A glutamate on a helix of the sulfur acceptor protein CsdE, from Gammaproteobacteria, puts a negative charge amid the loops and helices facing this antibody Fv. All complexes described here are modelled, and every binding outcome is predicted from them rather than measured.

The target sequence: MTELNRNAIQAQLKACTSKEATFKELVSLSKQLERLTDAEKIEENKVKGCESAVWLIERQENGVCSFKADSDAKLMRGVLMVILSLANGHSKAELQATDLAAELNEFNLSSYLTSSRTNGILGILQQIQT

The starting Fv: VH: EVQLVESGGGLVQPGGSLKLSCAASGFDFSNYTMNWVRQAPGKGLEWVARIDPILYGGDTYYADSVKDRFTISRDDSKNTAYLQMNNLKTEDTAVYYCARTDMSNGDAFDYWGQGTLVTVSS VL: QTVVTQEPSLTVSPGGTVTLTCGSSTGAITTNHIVNWVQQKPGQAPRGLIGSKGKKFSGTPARFSGSLLGGKAALTLSGVQPEDEAEYYCLLFHRRLWVFGGGTKLTVL

Predicted starting complex, target first:
């Protein structure tokens, strides 16, 4: 699957001027997320503390991280596309040295975020950096 | 033997343009992040720009001092990185080095070129 | 903006031990940061000495070591040789960019 560039995703989301436009763009992004198989959706891969089920798989090739993720919730799958655009193609050391939460805040997602969704997202980012 | 060779430096007037090249050999160029670093006469090193491997999205990053005037690029078929410098200013006068970052283990700036001099003067 | 601070100059006798430090205006440097060290001898291009997590690059003499010290990155030279006279730069990865320190001129007398 061809991954969408973080700059393109950021431009698309920043162009949204309403909650409805943001949610429509997140749904559009969700359709581009490569879904996990049932064999991959196991408890070992599940991210703790998320309101919806979220799975995250890390692979490394030549020290470069490549993540796959999935969720039961369509809007969360859109957010996972954003998160993967920040994380994929970088070493673990580089990801650990980056404030991913601060970068995510630049994507105009405030209309989606509740306190529980924010906590779940921080858990996903922490797992990416571990 | 890892080698990086910069070229394209020279004398240019303020407002002018210049394109630098960094020819690489002795490693798998397509898997490395490439950087430009400059050193003004008698001054320290200043990071200028980097470009990540195309395989991983080809993201580019710039120091604030050169943003919107300089463009970093790469051609993996030629093992070469480039720095297009537009609207040059006298404070851009420096020796320009290229250096690599090993994406696989995060080692940065292990190997450097010998540099190419850019002089911006009336 | 982020400023990376190093001692402007240090002097050491041959065979002595010296520690160069590297501090960040953004706060303490920890194991979650990436700091590299680069050597530049007079009239020469820079070369890498120490990479992430204190890893020595190929050709870096054993007398060089990188560490963390009191919220700063540190480069320690033990048993300094005359050929170690050079300028030493640290560089910090911050917000996807690299920031060089001002450099430390090491004089061996």
């Amino acid at each position: 699957m061809t991954e969408l560039n973080r700059n393109a995703i950021q431009a698309q989301l920043k162009a949204c001027t309403s909650k409805e436009a943001t949610f429509k763009e997140l749904v559009s992004l969700s359709k581009q997320l490569e879904r996990l198989t049932d064999a991959e959706k196991i408890e070992e891969n599940k991210v703790k503390g998320c309101e919806s089920a979220v799975w995250l798989i890390e692979r490394q090739e030549n020290g470069v991280c490549s993540f796959k993720a999935d969720s039961d919730a369509k809007l969360m799958r859109g957010v996972l596309m954003v998160i993967l655009s920040l994380a994929n193609g970088h070493s673990k050391a580089e990801l650990q040295a980056t404030d991913l939460a601060a970068e995510l805040n630049e994507f105009n997602l405030s209309s989606y975020l509740t306190s529980s969704r924010t906590n779940g997202i921080l858990g996903i980012l922490q797992q990416i950096q571990t | 033997e890892v080698q990086l060779v910069e070229s394209g430096g020279g004398l240019v007037q303020p407002g002018g343009s210049l394109k630098l090249s960094c020819a690489a050999s002795g490693f798998d160029f397509s898997n490395y992040t490439m950087n430009w670093v400059r050193q003004a006469p008698g001054k320290g090193l200043e990071w200028v720009a980097r470009i990540d491997p195309i395989l991983y999205g080809g993201d580019t990053y710039y120091a604030d001092s050169v943003k919107d005037r300089f463009t970093i690029s790469r051609d993996d078929s030629k093992n070469t990185a480039y720095l297009q410098m537009n609207n040059l200013k006298t404070e851009d006068t420096a020796v320009y080095y290229c250096a690599r970052t090993d994406m696989s283990n995060g080692d940065a700036f292990d190997y450097w070129g010998q540099g190419t001099l850019v002089t911006v003067s009336s | 903006q982020t400023v990376v601070t190093q001692e402007p100059s240090l002097t050491v006798s041959p065979g002595g031990t010296v520690t160069l430090t590297c501090g960040s205006s953004t706060g303490a440097i920890t194991t979650n940061h990436i700091v590299n060290w680069v050597q530049q001898k007079p009239g020469q291009a820079p070369r890498g000495l120490i990479g992430s997590k204190g890893k020595k690059f190929s050709g870096t003499p054993a007398r060089f070591s990188g560490s963390l010290l009191g919220g700063k990155a540190a480069l320690t030279l033990s048993g300094v040789q005359p050929e170690d006279e050079a300028e030493y730069y640290c560089l910090l990865f911050h917000r996807r960019l690299w920031v060089f320190g001002g450099g430390t001129k090491l004089t061996v007398l």

Numbering runs sequentially along each chain. Antibody residues are marked VH or VL, and unmarked residues belong to CsdE. At the start, that glutamate, E94, pairs with VH R50 and lies against VL F93. VH Y56 rests on V64 and G89, while VL R96 forms a salt bridge with E103. Each step is compared with the baseline, the best design so far.

Step 1 is VH P53Y+D59I, in CDR-H2. The proline has no lasting contact, and the aspartate only grazes R6. The binder bearing both mutations is predicted to stick better and becomes the baseline. VH Y53 lies against V64 and G89, and VH I59 against N5 and R6. Added packing probably helps, though neither mutation is isolated.

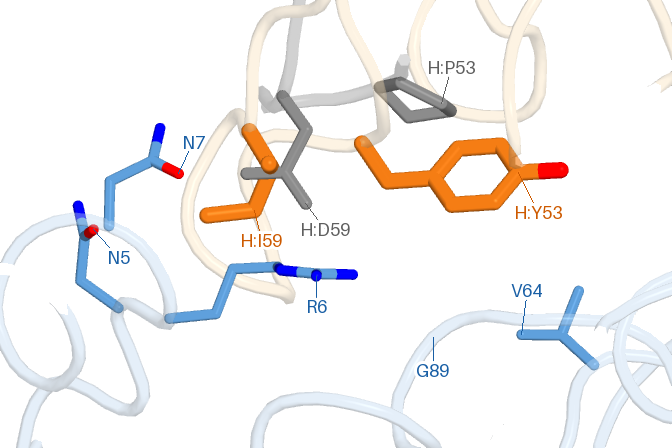
VH P53Y+D59I near target N5, R6, V64 and G89, with old side chains gray, new ones orange and target residues blue. Dashes in these pictures mark polar contacts in a single prediction; the description keeps to bonds found in a majority of the models.

Step 2 is VH Y56L+G57S. The tyrosine covers V64, N88 and G89, while the glycine has no regular partner. Should these mutations be made, predicted recognition deteriorates sharply. No reliable pose emerges, so the cause is uncertain: leucine lacks the flat ring, and serine restricts a flexible backbone.

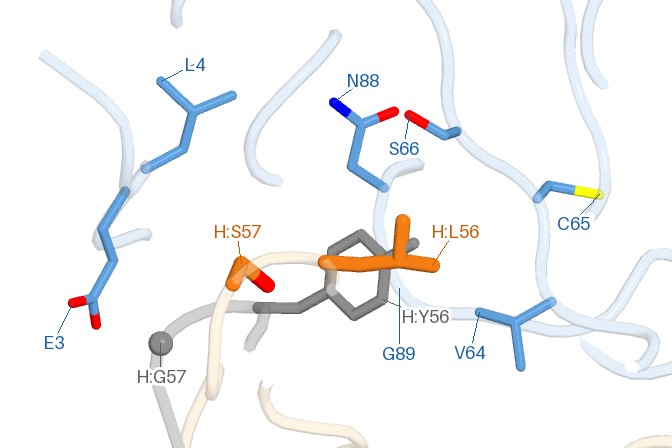
VH Y56L+G57S with target E3, V64, S66, N88 and G89.

Step 3, VH Y56Q + VL F93R, replaces the same tyrosine and the CDR-L3 phenylalanine that lies against E94. Computationally, this binder compares very unfavorably with the baseline. It cannot be placed with confidence. Arginine could in principle pair with E94, but trading two rings for flexible polar chains may cost too much packing.

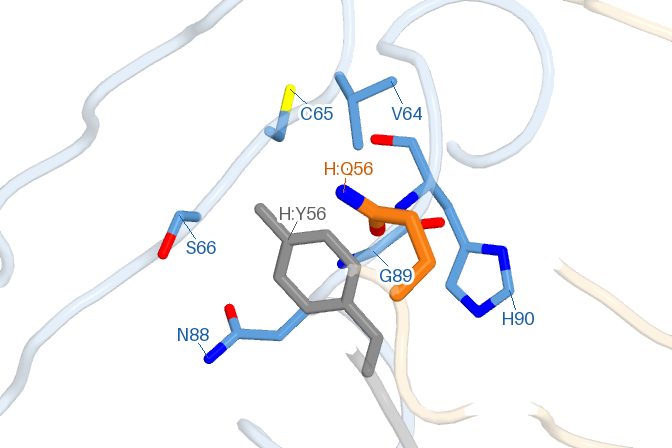
VH Y56Q, laid onto the earlier pose, with target V64, N88 and G89.

Step 4 is VH M103L + VL N32K. The CDR-H3 methionine leans on E94, and the CDR-L1 asparagine brushes Q96 and A97. The binder bearing this pair is expected to stick far less well. With no dependable model of the complex, contacts cannot explain the loss, although branched leucine might fit poorly where pliable methionine lies.

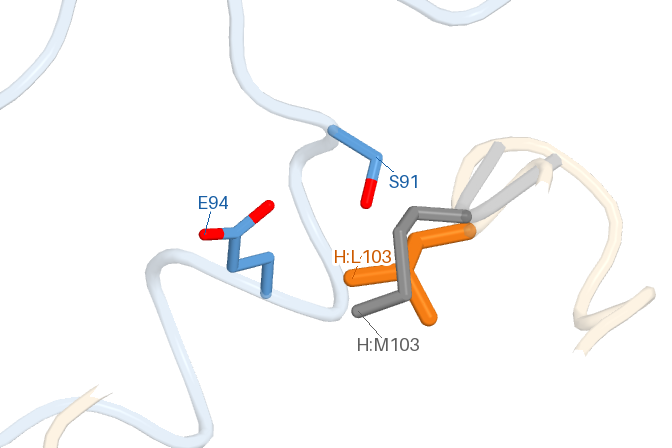
VH M103L beside target S91 and E94.

Step 5 is VL F93Y+R96K. The phenylalanine touches E94. The arginine forms salt bridges with E94 and E103, hydrogen-bonds to H90 and the L86 backbone, and rests on T98. With these mutations, modelled recognition deteriorates greatly, and the pose is unresolved. Lysine keeps the charge but probably cannot reach as many partners as a guanidinium group; the added tyrosine hydroxyl may also interfere.

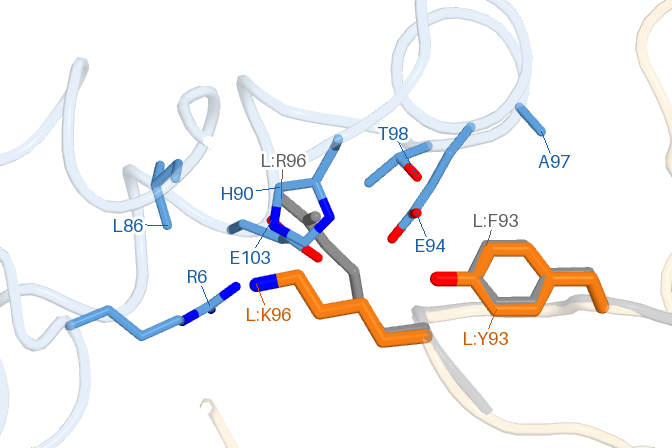
VL F93Y+R96K, laid onto the earlier pose, with target L86, H90, E94 and E103.

Step 6 is VH L55N+I59D. The leucine skims M1, and the isoleucine lies against N5 and R6. In computation, this binder compares favorably with the baseline and replaces it. VH N55 only grazes V64 and G89, the restored VH D59 has no steady contact, and VH Y53 loses its packing. VH Y56, however, now meets H90 and hydrogen-bonds to the side chain and backbone of S91, suggesting an indirect benefit from a resettled loop.

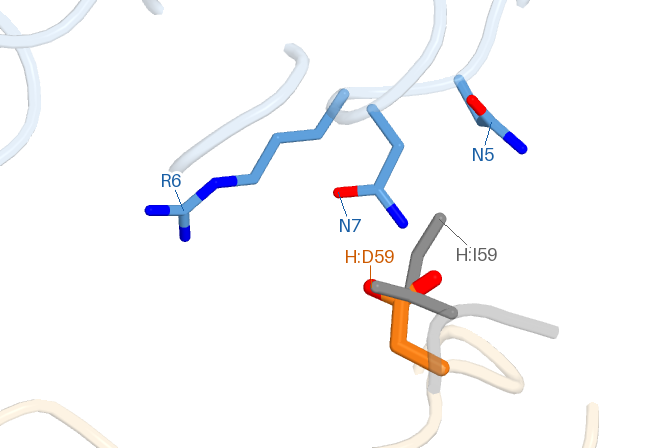
VH I59D beside target N5, R6 and N7.

Step 7 is VH N55Y+Y56W. The asparagine lightly touches V64 and G89, while the tyrosine sits against V64 and H90 and hydrogen-bonds to S91 and E94. The binder bearing these mutations is predicted to hold the target far more weakly. No trustworthy pose results. The larger side chains may crowd the loop, and tryptophan lacks the phenolic hydroxyl.

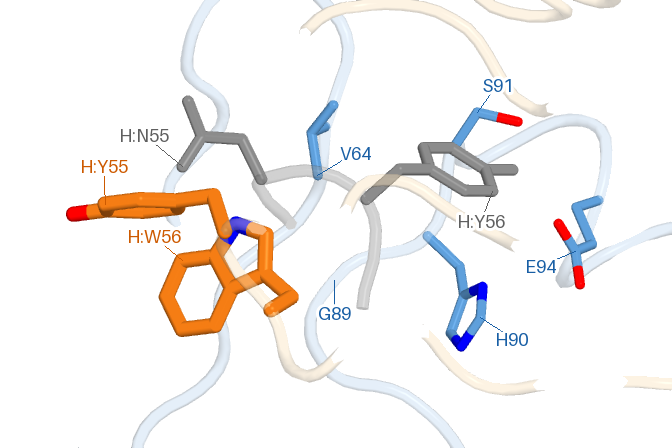
VH N55Y+Y56W, laid onto the earlier pose, with target V64, H90, S91 and E94.

Step 8, VH Y56L + VL R95Y, changes that same hydrogen-bonded tyrosine and an arginine with no persistent target contact. Should both be made, recognition is expected to fall steeply. The complex is again undefined. Every pair that removes VH Y56 fares badly, which implicates the tyrosine, although it is never changed alone.

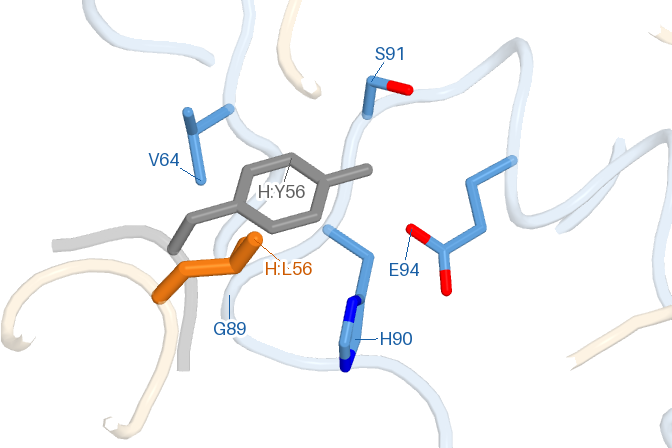
VH Y56L, laid onto the earlier pose, with target V64, H90, S91 and E94.

Step 9 is VH R50G+Y53V. The arginine pairs with E94, and the tyrosine just reaches V64. Computed binding compares very poorly with the baseline, and no convincing placement is found. Losing the salt bridge is a plausible cause, though glycine could also loosen the base of CDR-H2 and valine may contribute.

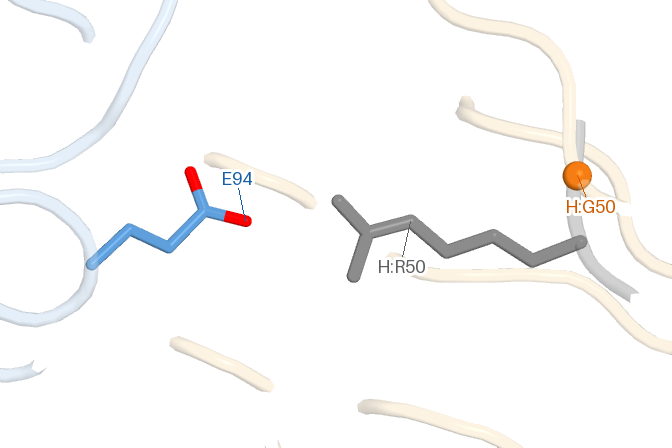
VH R50G opposite target E94.

Step 10 is VH G57Y + VL N32Y. The glycine brushes G89, and the asparagine Q96 and A97. The binder bearing both tyrosines is predicted to stick much worse. Its pose is uncertain, but one or both positions may lack room for a ring, or the VH loop may need the flexibility of glycine.

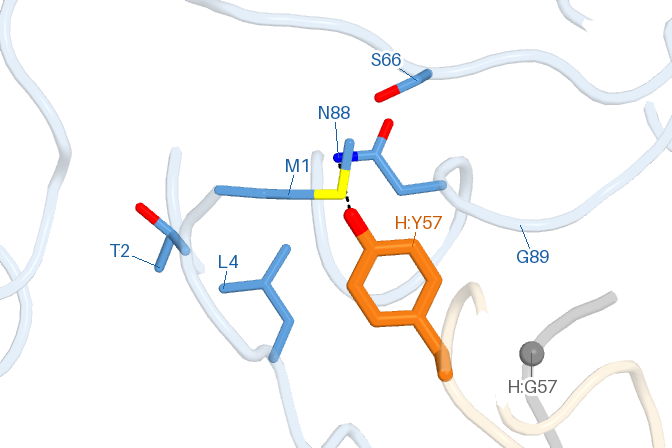
VH G57Y with target M1, T2, L4, N88 and G89.

Step 11 is VH Y53L+I54V. The tyrosine grazes V64, and the isoleucine has no steady partner. Once these mutations are made, predicted recognition improves, and both are carried forward. The pose shifts: VH L53 settles on V64, VH V54 skims T2, and the VH G57 backbone hydrogen-bonds to N5. VH Y56 gives up H90 and its bonds to S91 for N88 and G89. The smaller aliphatic pair may let the loop seat more closely.

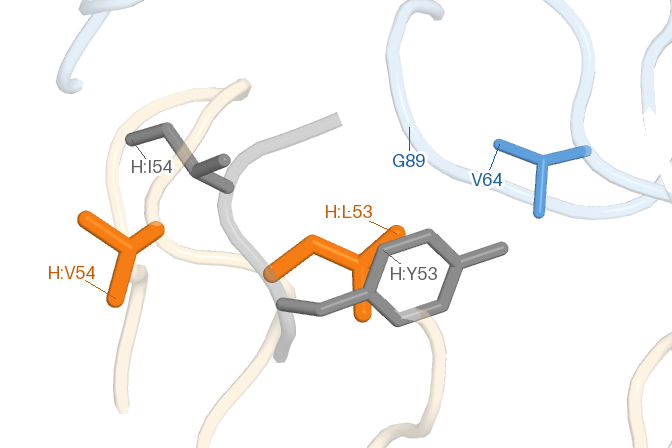
VH Y53L+I54V with target V64 and G89, the old binder laid onto the new pose.

Step 12 is VH N55K + VL N32K. The VH asparagine lightly touches T2 and E3, the VL asparagine Q96 and A97. Computationally, this binder compares favorably and becomes the baseline. VH K55 makes a backbone-to-backbone hydrogen bond with E3, while VL K32 remains peripheral. VH D59 bonds to N5 and VL F93 gains A97, though VH Y56 leaves V64. Positive charge may suit this acidic surface. The tolerance of VL K32 here also turns suspicion in step 4 toward VH M103L.

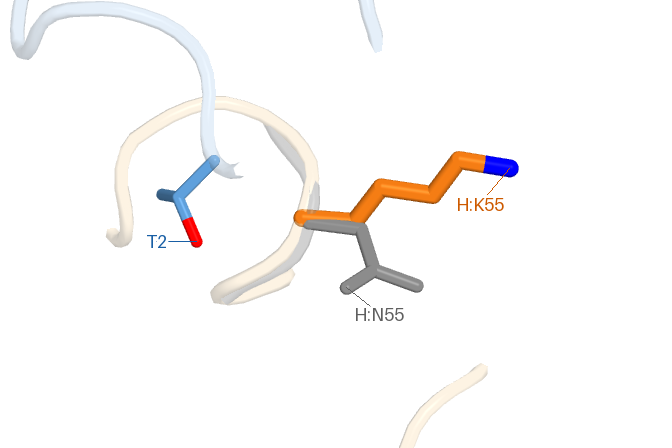
VH N55K beside target T2.

Step 13 is VH M103G + VL I34L. The methionine now covers V64, H90 and S91, and the isoleucine A93, E94 and A97. The binder bearing this pair is predicted to stick about as well as the baseline, which is retained. VH G103 only grazes G63 and S91, VL L34 loses A97, and VH L53 and VH S104 leave V64 and N62, respectively. A new salt bridge between VH K55 and E61 may offset the lost packing.

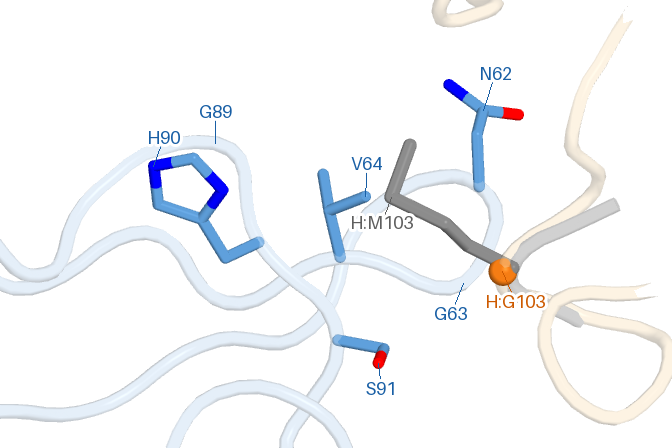
VH M103G with target G63, V64, H90 and S91.

Step 14, VH K55L+M103G, changes the same methionine and the lysine whose backbone bonds to E3. Should these mutations be made, modelled recognition deteriorates, so the baseline stands. VH L55 keeps the backbone bond, but packing on V64 and N62 is lost again. Leucine cannot form a salt bridge with E61, which may leave that loss uncompensated, although this variant also differs from the previous one at VL 34.

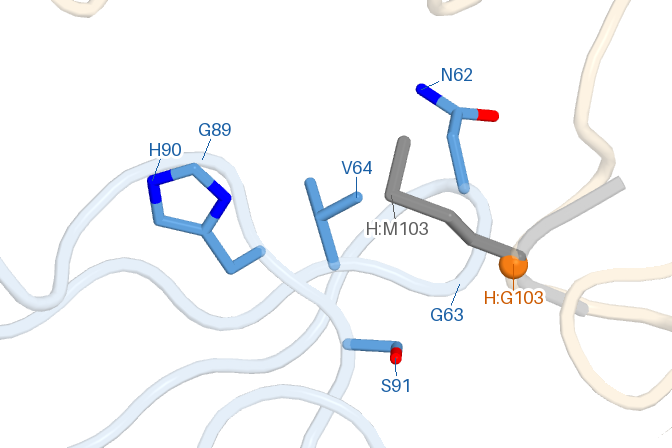
VH M103G with target N62, G63, V64 and S91.

The best design is that of step 12, predicted to bind far better than the start, from which it differs by VH P53L+I54V+L55K and VL N32K.

Its sequence: VH: EVQLVESGGGLVQPGGSLKLSCAASGFDFSNYTMNWVRQAPGKGLEWVARIDLVKYGGDTYYADSVKDRFTISRDDSKNTAYLQMNNLKTEDTAVYYCARTDMSNGDAFDYWGQGTLVTVSS VL: QTVVTQEPSLTVSPGGTVTLTCGSSTGAITTKHIVNWVQQKPGQAPRGLIGSKGKKFSGTPARFSGSLLGGKAALTLSGVQPEDEAEYYCLLFHRRLWVFGGGTKLTVL

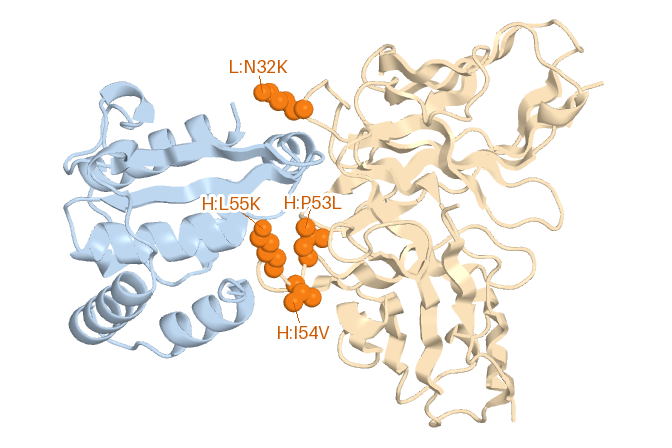
The whole final complex, with the target pale blue, the binder pale orange and side chains that differ from the start as orange spheres.

The predictions favor a binder that meets the acidic residues of CsdE with arginines: VH R50 at E94, and VL R96 at both E94 and E103. They favor tyrosine at VH 56 against E3, S66, N88 and G89, with nonpolar side chains at VL 93 and VL 34 along the E94 helix. Leucine at VH 53 and methionine at VH 103 cover V64. Near the target's N-terminus, the preferred loop has lysine at VH 55, glycine at VH 57 and aspartate at VH 59, supplying hydrogen bonds to E3, N5 and R6. Though all the evidence comes from paired mutations, the models argue against replacing VH R50, VH Y56, VL F93 or VL R96, enlarging VH G57, or putting leucine at VH 103.